Side-chain replacements in a nanobody against a putative aconitase subunit

The target was putative aconitase subunit 2 from Bacillales: MNKIKNVIPIQKAFGDPITSDVVVLTGGFSPRYHLNRVTGEFSVEGHPIDGQKVSGKILVCDYARGGIAAGWALNMLKDKGFAPSALVFMKANPVMVQGAIFADIPIAEGFDEAYFELLKQSTRITLDAEKKQIIIES

The starting binder was a nanobody of 118 residues: QVQLVESGGGLVQAGGSLRLSCVVSGSVGIILAEGWYRQAPGKQRELVAAIFSSGSTYYVDSVKGRFTISKDNAKKTVYLQMNSLKPEDTADYFCNLIYEAGDYRSVWGQGTQVTVSS

Computed backbone of the complex, before any changes:
Amino acid sequence: MNKIKNVIPIQKAFGDPITSDVVVLTGGFSPRYHLNRVTGEFSVEGHPIDGQKVSGKILVCDYARGGIAAGWALNMLKDKGFAPSALVFMKANPVMVQGAIFADIPIAEGFDEAYFELLKQSTRITLDAEKKQIIIES
Amino acid sequence: QVQLVESGGGLVQAGGSLRLSCVVSGSVGIILAEGWYRQAPGKQRELVAAIFSSGSTYYVDSVKGRFTISKDNAKKTVYLQMNSLKPEDTADYFCNLIYEAGDYRSVWGQGTQVTVSS
């Protein structure tokens, strides 16, 4: 039982609170480019997290990548049960925000870079959009 | 407190045109995206067209070349010009606004019915 939890402030968020395993991606994220739409696994040959399951987990990334089709990939992945449970960016973009909100995928933006190493060491986090914070659970 | 009111729906013959309007009222912060969605009876709501803060637009394949989304910032109004209408375009049409007011917000209008007769 943890008596003290690390709390990471975020600037903007939308969605219901969610607690899940975390996957951290250094670099940009595009659901169209980076995810296998059949398996929900990260799928970029040669990438350090290639083959990792992202579906059902909270994905933490540096920034949102991609144009209009990237937002729509989230909707298709959600319909198939392969979407991440939530998205957390240091820098989001309007297409990703719209796609996530329409697909009912919690989304957050604006944690400080200093917390990135803490998030990489974490296994479970809570995204609380109403309080605009991330809680490290383990 | 932010409200969206759609208008311009109605009954039209196949091949005809309609222009939907969505008037935004209330205190709106920074607009991220505005969209038109539709829902036919027994179907899931689907995105039809969107216009993003960048000026970029998106259209679902079934309406490309026939529908145009646009906005008039002075009137706080988003339009959907629908040309060459087909019976399969029959649906309730909803406006959606995604904006920032300290946080991300999403708001929907009540919808306006479009019926395309053959």

The site on the target had a helical part, including Ile68, Trp72, Pro94, Val95, Val97, Gln98, Ile101 and Phe102, and a strand part, including Lys12, Ala13, Phe14, Ile107, Glu109 and Lys132. The nanobody met the mostly hydrophobic helices with its CDR1 and CDR2 loops and its framework, while CDR3 reached both parts. Numbering runs sequentially along each chain and follows no antibody scheme.

Every structure and every effect on binding was computed rather than measured. Each candidate made one replacement in the template, meaning the best design so far.

The first candidate changed the binder's Asp103 to Tyr, in CDR3, and was predicted to fall far short of the template. The aspartate had hydrogen-bonded to the backbone of target Ala13 and rested against target Lys132. The variant could not be placed reliably on the target, but a bulky ring probably could not reproduce that short polar link.

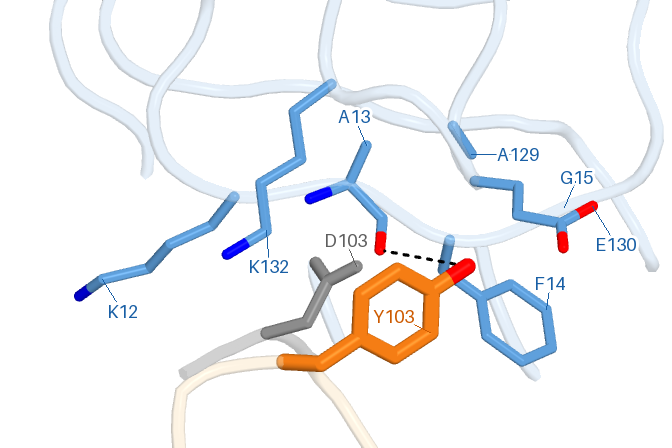
Asp103 to Tyr, with the old side chain in gray, the new one in orange and target residues, including Ala13 and Lys132, in blue. Here and below, any dashes link polar atoms that lie close in one sampled model; a bond that most other predictions lack is treated as absent in the text.

The model suggested that Gly102 to Thr, next door in CDR3, left affinity much lower than before. The glycine's backbone had formed a hydrogen bond with target Lys132, and no dependable complex emerged with threonine. Glycine allows backbone angles that branched residues resist, so the loop may have needed that freedom.

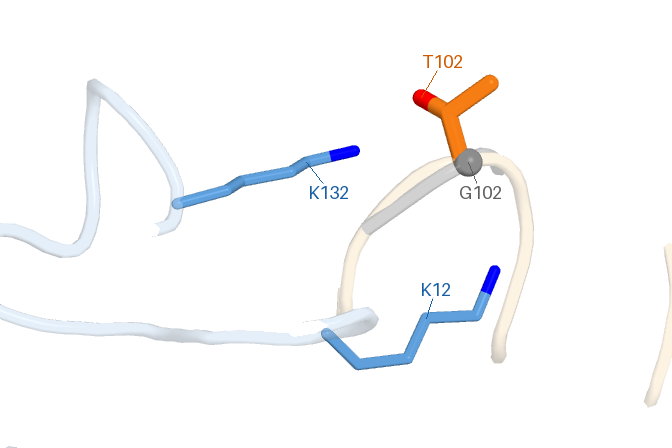
Gly102 to Thr, with target Lys12 and Lys132.

For the binder's Asp103 to Glu, binding was expected to be far weaker than the template's. The new contacts were uncertain. Since glutamate kept the charge and added only a methylene group, the bond to the backbone of target Ala13 may have depended on aspartate's exact reach.

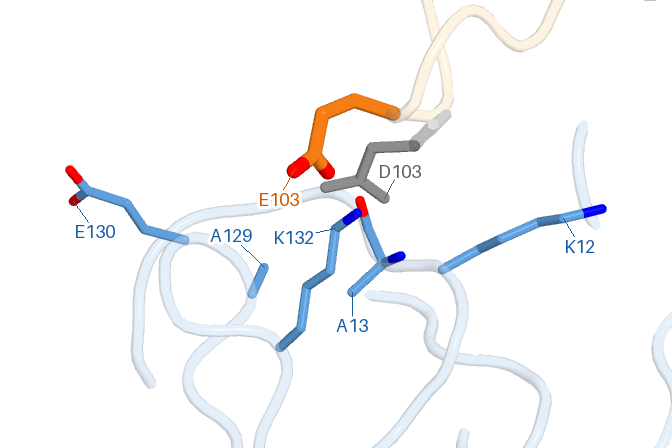
Asp103 to Glu, with target Lys12, Ala13 and Lys132.

Relative to the template, Phe52 to Gly in CDR2 made the predicted interaction neither stronger nor weaker. The ring had lain against target Ile68, Pro94, Val95 and Gln98, whereas glycine only grazed Gln98. The nanobody shifted, bringing its Ala33, Ala50 and Ile98 against target Phe102, while its Tyr37 lost a hydrogen bond to target Gln98 and its Tyr58 left target Ile68. The gains may have offset the losses. The template stayed unchanged.

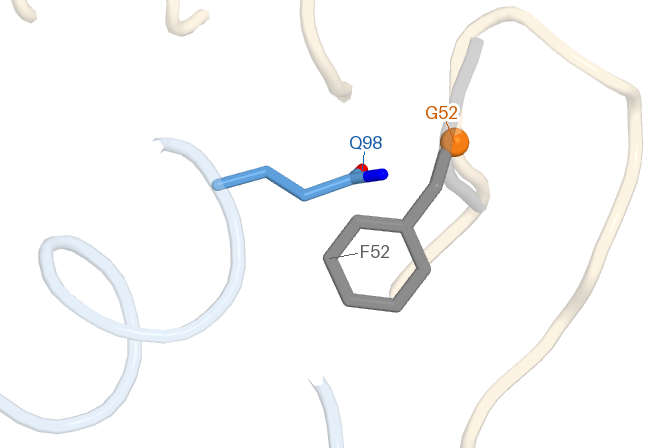
Phe52 to Gly near target Gln98, with the old binder laid onto the new pose.

With Tyr104 to Asn in CDR3, the nanobody was predicted to bind much worse. The tyrosine had touched target Lys12, Ala13, Phe14, Val97 and Ile107 and hydrogen-bonded to target Glu109. Asparagine gave no trustworthy arrangement, and was probably too small and polar to cover that surface.

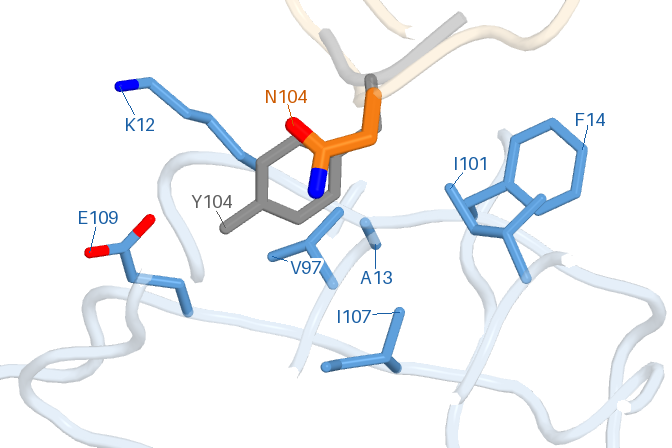
Tyr104 to Asn, laid onto the earlier pose, with target Lys12, Phe14, Val97 and Glu109.

The calculations indicated that Glu100 to Gln, also in CDR3, strongly disfavored complex formation. The glutamate had formed a salt bridge with target Lys12, although it also sat near the like charge of target Glu109. The variant's placement was unresolved. Because glutamine is similar in size but neutral, the result suggested that the attraction outweighed the repulsion.

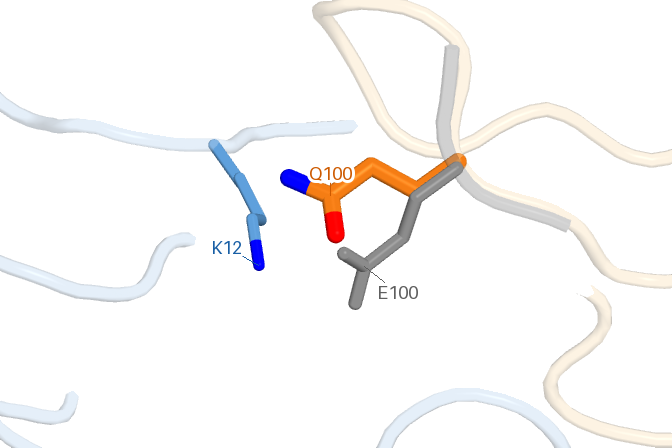
Glu100 to Gln, laid onto the earlier pose, with target Lys12.

The next candidate changed the binder's Tyr104 to Glu and, as modelled, underperformed the template by a wide margin. No convincing pose was found. A carboxylate in the ring's place would presumably have lost packing against target Phe14 and Val97 and brought more negative charge toward target Glu109.

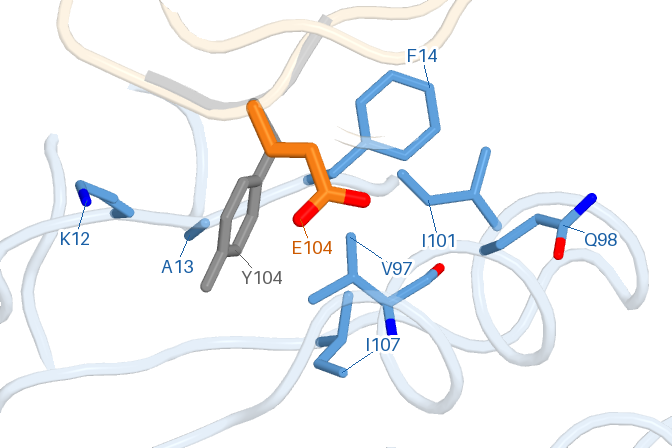
Tyr104 to Glu, laid onto the earlier pose, with target Lys12, Phe14 and Val97.

The model suggested that Ile98 to Phe in CDR3 left affinity far lower. The isoleucine had fitted against target Gln98 and Ile101, and the variant's contacts could not be established. Both side chains are hydrophobic, so the ring's size or shape was the likelier problem.

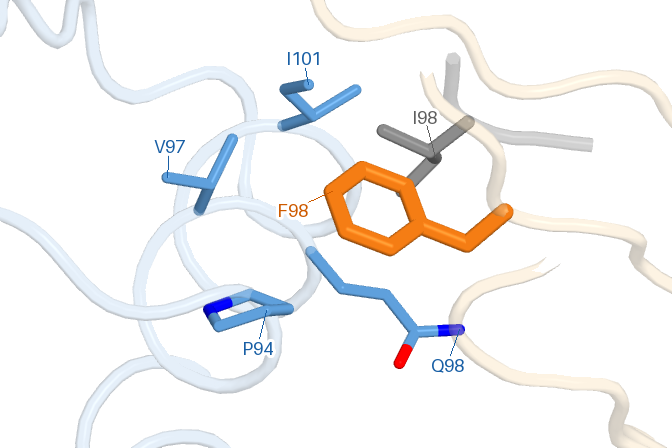
Ile98 to Phe, with target Pro94, Val97, Gln98 and Ile101.

For Leu32 to Val in CDR1, binding was expected to be stronger than the template's. Valine touched target Pro94 and Val97 just as leucine had, while the binder's Tyr104 lost contact with target Ile107. The shorter side chain may have fitted more comfortably, but the contacts did not explain the gain. This candidate became the template.

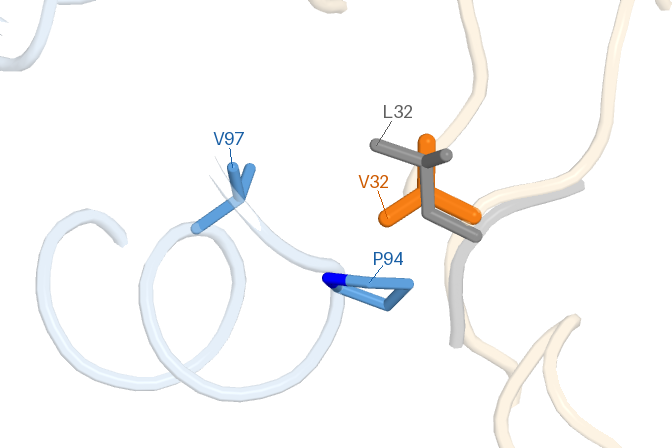
Leu32 to Val, with target Pro94 and Val97.

Relative to that template, Thr57 to Val in CDR2 made the computed interaction stronger. Threonine had only brushed target Ile68, and valine made no lasting contact with the target. Exchanging a hydroxyl for a methyl group might have acted within the nanobody, though the interface offered no explanation. The template now carried both Val32 and Val57.

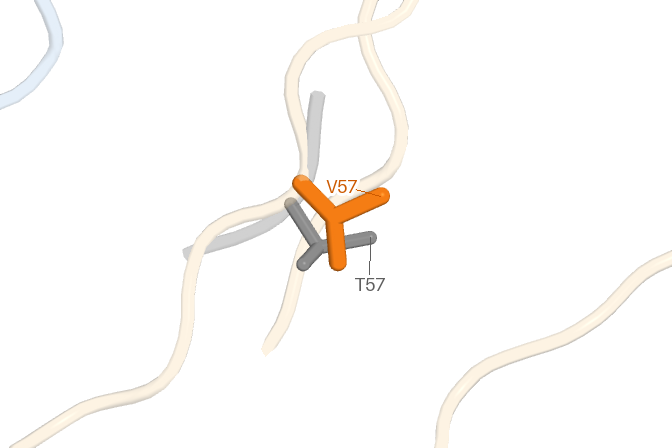
Thr57 to Val, with no target residue close enough to be drawn.

With its Tyr104 changed to Val, the nanobody was predicted to bind far worse. In this template, the tyrosine lay against target Lys12, Ala13, Phe14 and Val97, with a hydrogen bond to Glu109 and a backbone-to-backbone one to Ala13. Valine yielded no reliable complex, suggesting that hydrophobicity without the ring's reach was insufficient.

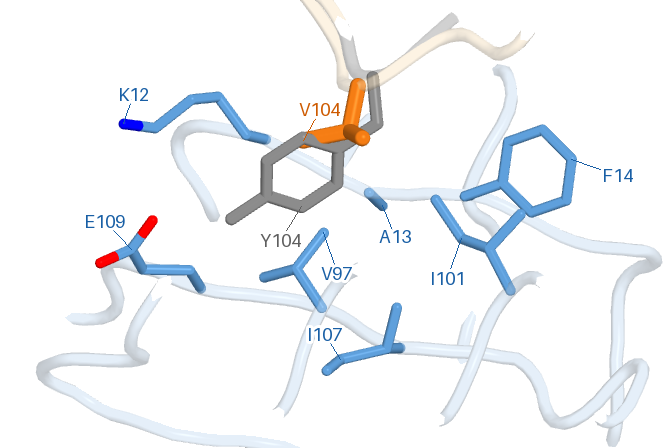
Tyr104 to Val, laid onto the earlier pose, with target Lys12, Phe14, Val97 and Glu109.

The calculations indicated that changing the binder's Tyr104 to Phe favored complex formation. The ring kept its contacts with target Lys12, Ala13, Phe14 and Val97 and now leaned on target Glu109, while neither hydrogen bond persisted. Taken with the asparagine, glutamate and valine results, this implied that the aromatic ring mattered and the hydroxyl was dispensable. A partly buried hydroxyl can cost more in lost hydration than its hydrogen bond repays. Phe104 joined the template.

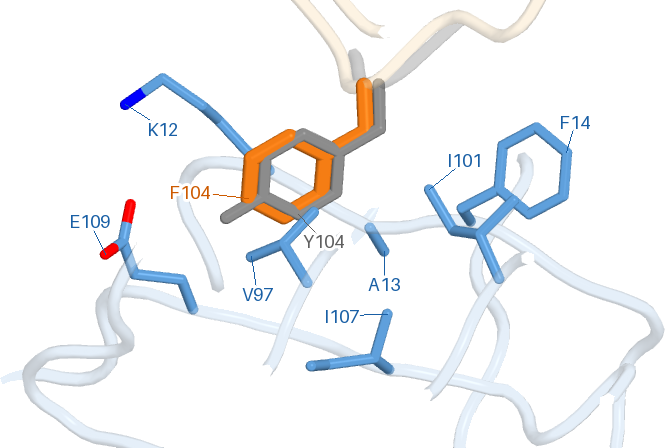
Tyr104 to Phe, with target Lys12, Phe14, Val97 and Glu109.

Another candidate changed the binder's Phe52 to Leu and was predicted to perform far below the template. Phenylalanine had covered target Pro94, Val95 and Gln98. Leucine touched target Ile68 and Val95, and the binder's Leu47 and Tyr58 gained contact with target Trp72. Lost ring contacts alone could not explain the drop, since glycine had been tolerated here, albeit in an earlier template and with a shifted pose that may have compensated.

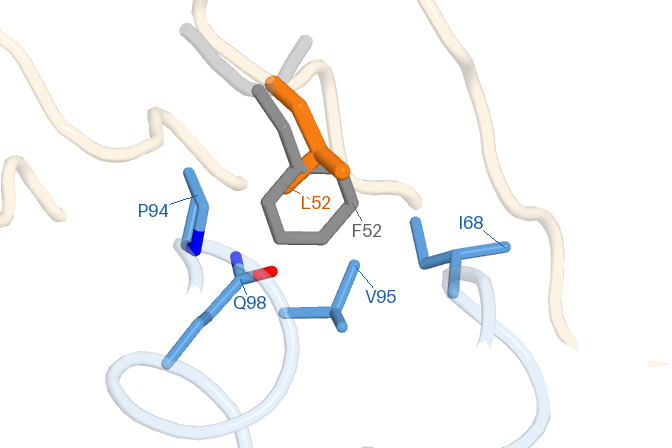
Phe52 to Leu, with target Ile68, Pro94, Val95 and Gln98.

The model suggested that Ser53 to Arg in CDR2 left affinity much lower than before. Serine had scarcely reached target Pro94, whereas arginine pressed against it. The added contact did not account for the loss, though holding a large, charged group beside a nonpolar surface may have been costly.

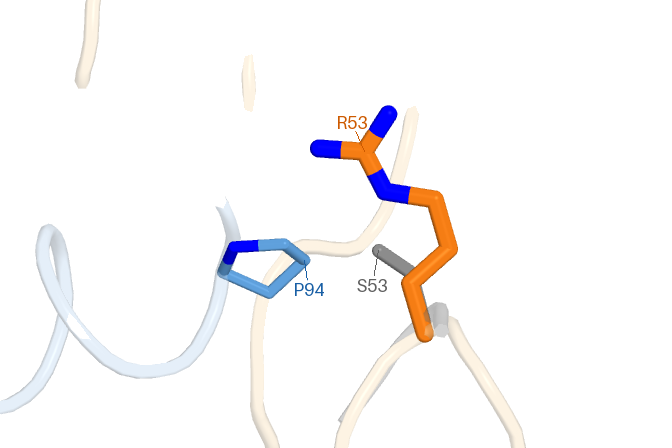
Ser53 to Arg, with target Pro94.

With Glu100 to Trp in CDR3, the nanobody was expected to bind much worse. Tryptophan could not keep the salt bridge to target Lys12, and the variant had no well-defined position on the target. As with glutamine, losing the negative charge was a likely cause, perhaps compounded here by bulk.

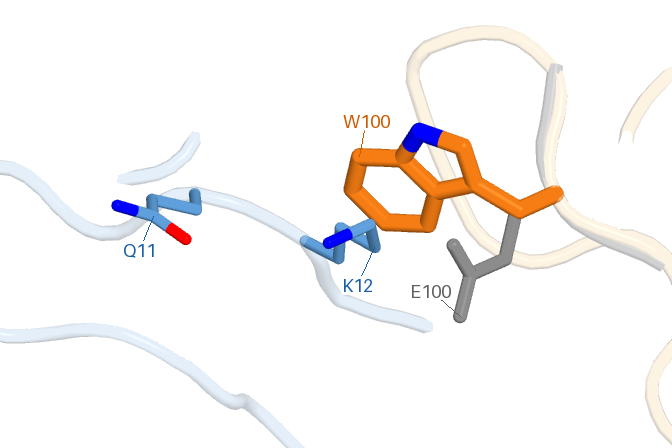
Glu100 to Trp, laid onto the earlier pose, with target Gln11 and Lys12.

The best design combined Leu32 to Val, Thr57 to Val and Tyr104 to Phe. It was predicted to bind far better than the starting nanobody, with moderate confidence in the modelled interface. Its sequence was: QVQLVESGGGLVQAGGSLRLSCVVSGSVGIIVAEGWYRQAPGKQRELVAAIFSSGSVYYVDSVKGRFTISKDNAKKTVYLQMNSLKPEDTADYFCNLIYEAGDFRSVWGQGTQVTVSS

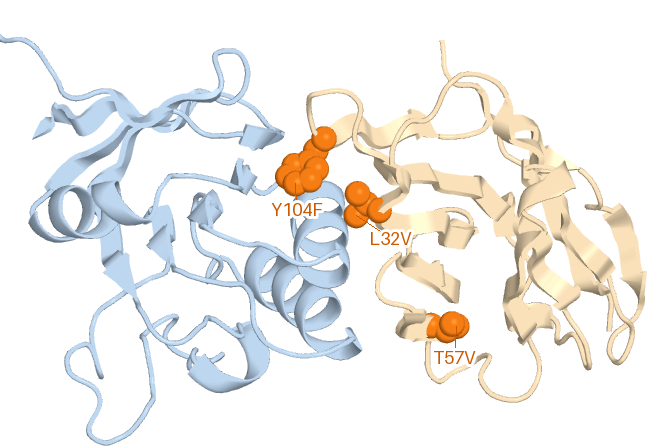
The final complex, with the target in pale blue, the binder in pale orange and its Val32, Val57 and Phe104 side chains as orange spheres.

Along the target's strands, the predictions favored a closely fitted CDR3. The binder did best with an aromatic ring at 104, preferably phenylalanine, spanning target Lys12, Ala13, Phe14 and Val97. Around it, the preferred binder residues were a negatively charged Glu100 for target Lys12, a flexible Gly102 bonding to target Lys132, and a short Asp103 for the backbone of target Ala13.

Against the helices, the predictions favored compact hydrophobic side chains, with binder Val32 on target Pro94 and Val97 and binder Ile98 on target Gln98 and Ile101. The binder's Phe52 covered target Pro94, Val95 and Gln98, although glycine had done about as well in the starting design, and its Val57 helped without steady contact. Framework Tyr37 and Trp108 met target Phe102 but were never varied. The binder changes to avoid, by these predictions, were removing the ring at 104 or the charge at 100, putting leucine at 52, and enlarging the side chains at 53, 98, 102 or 103.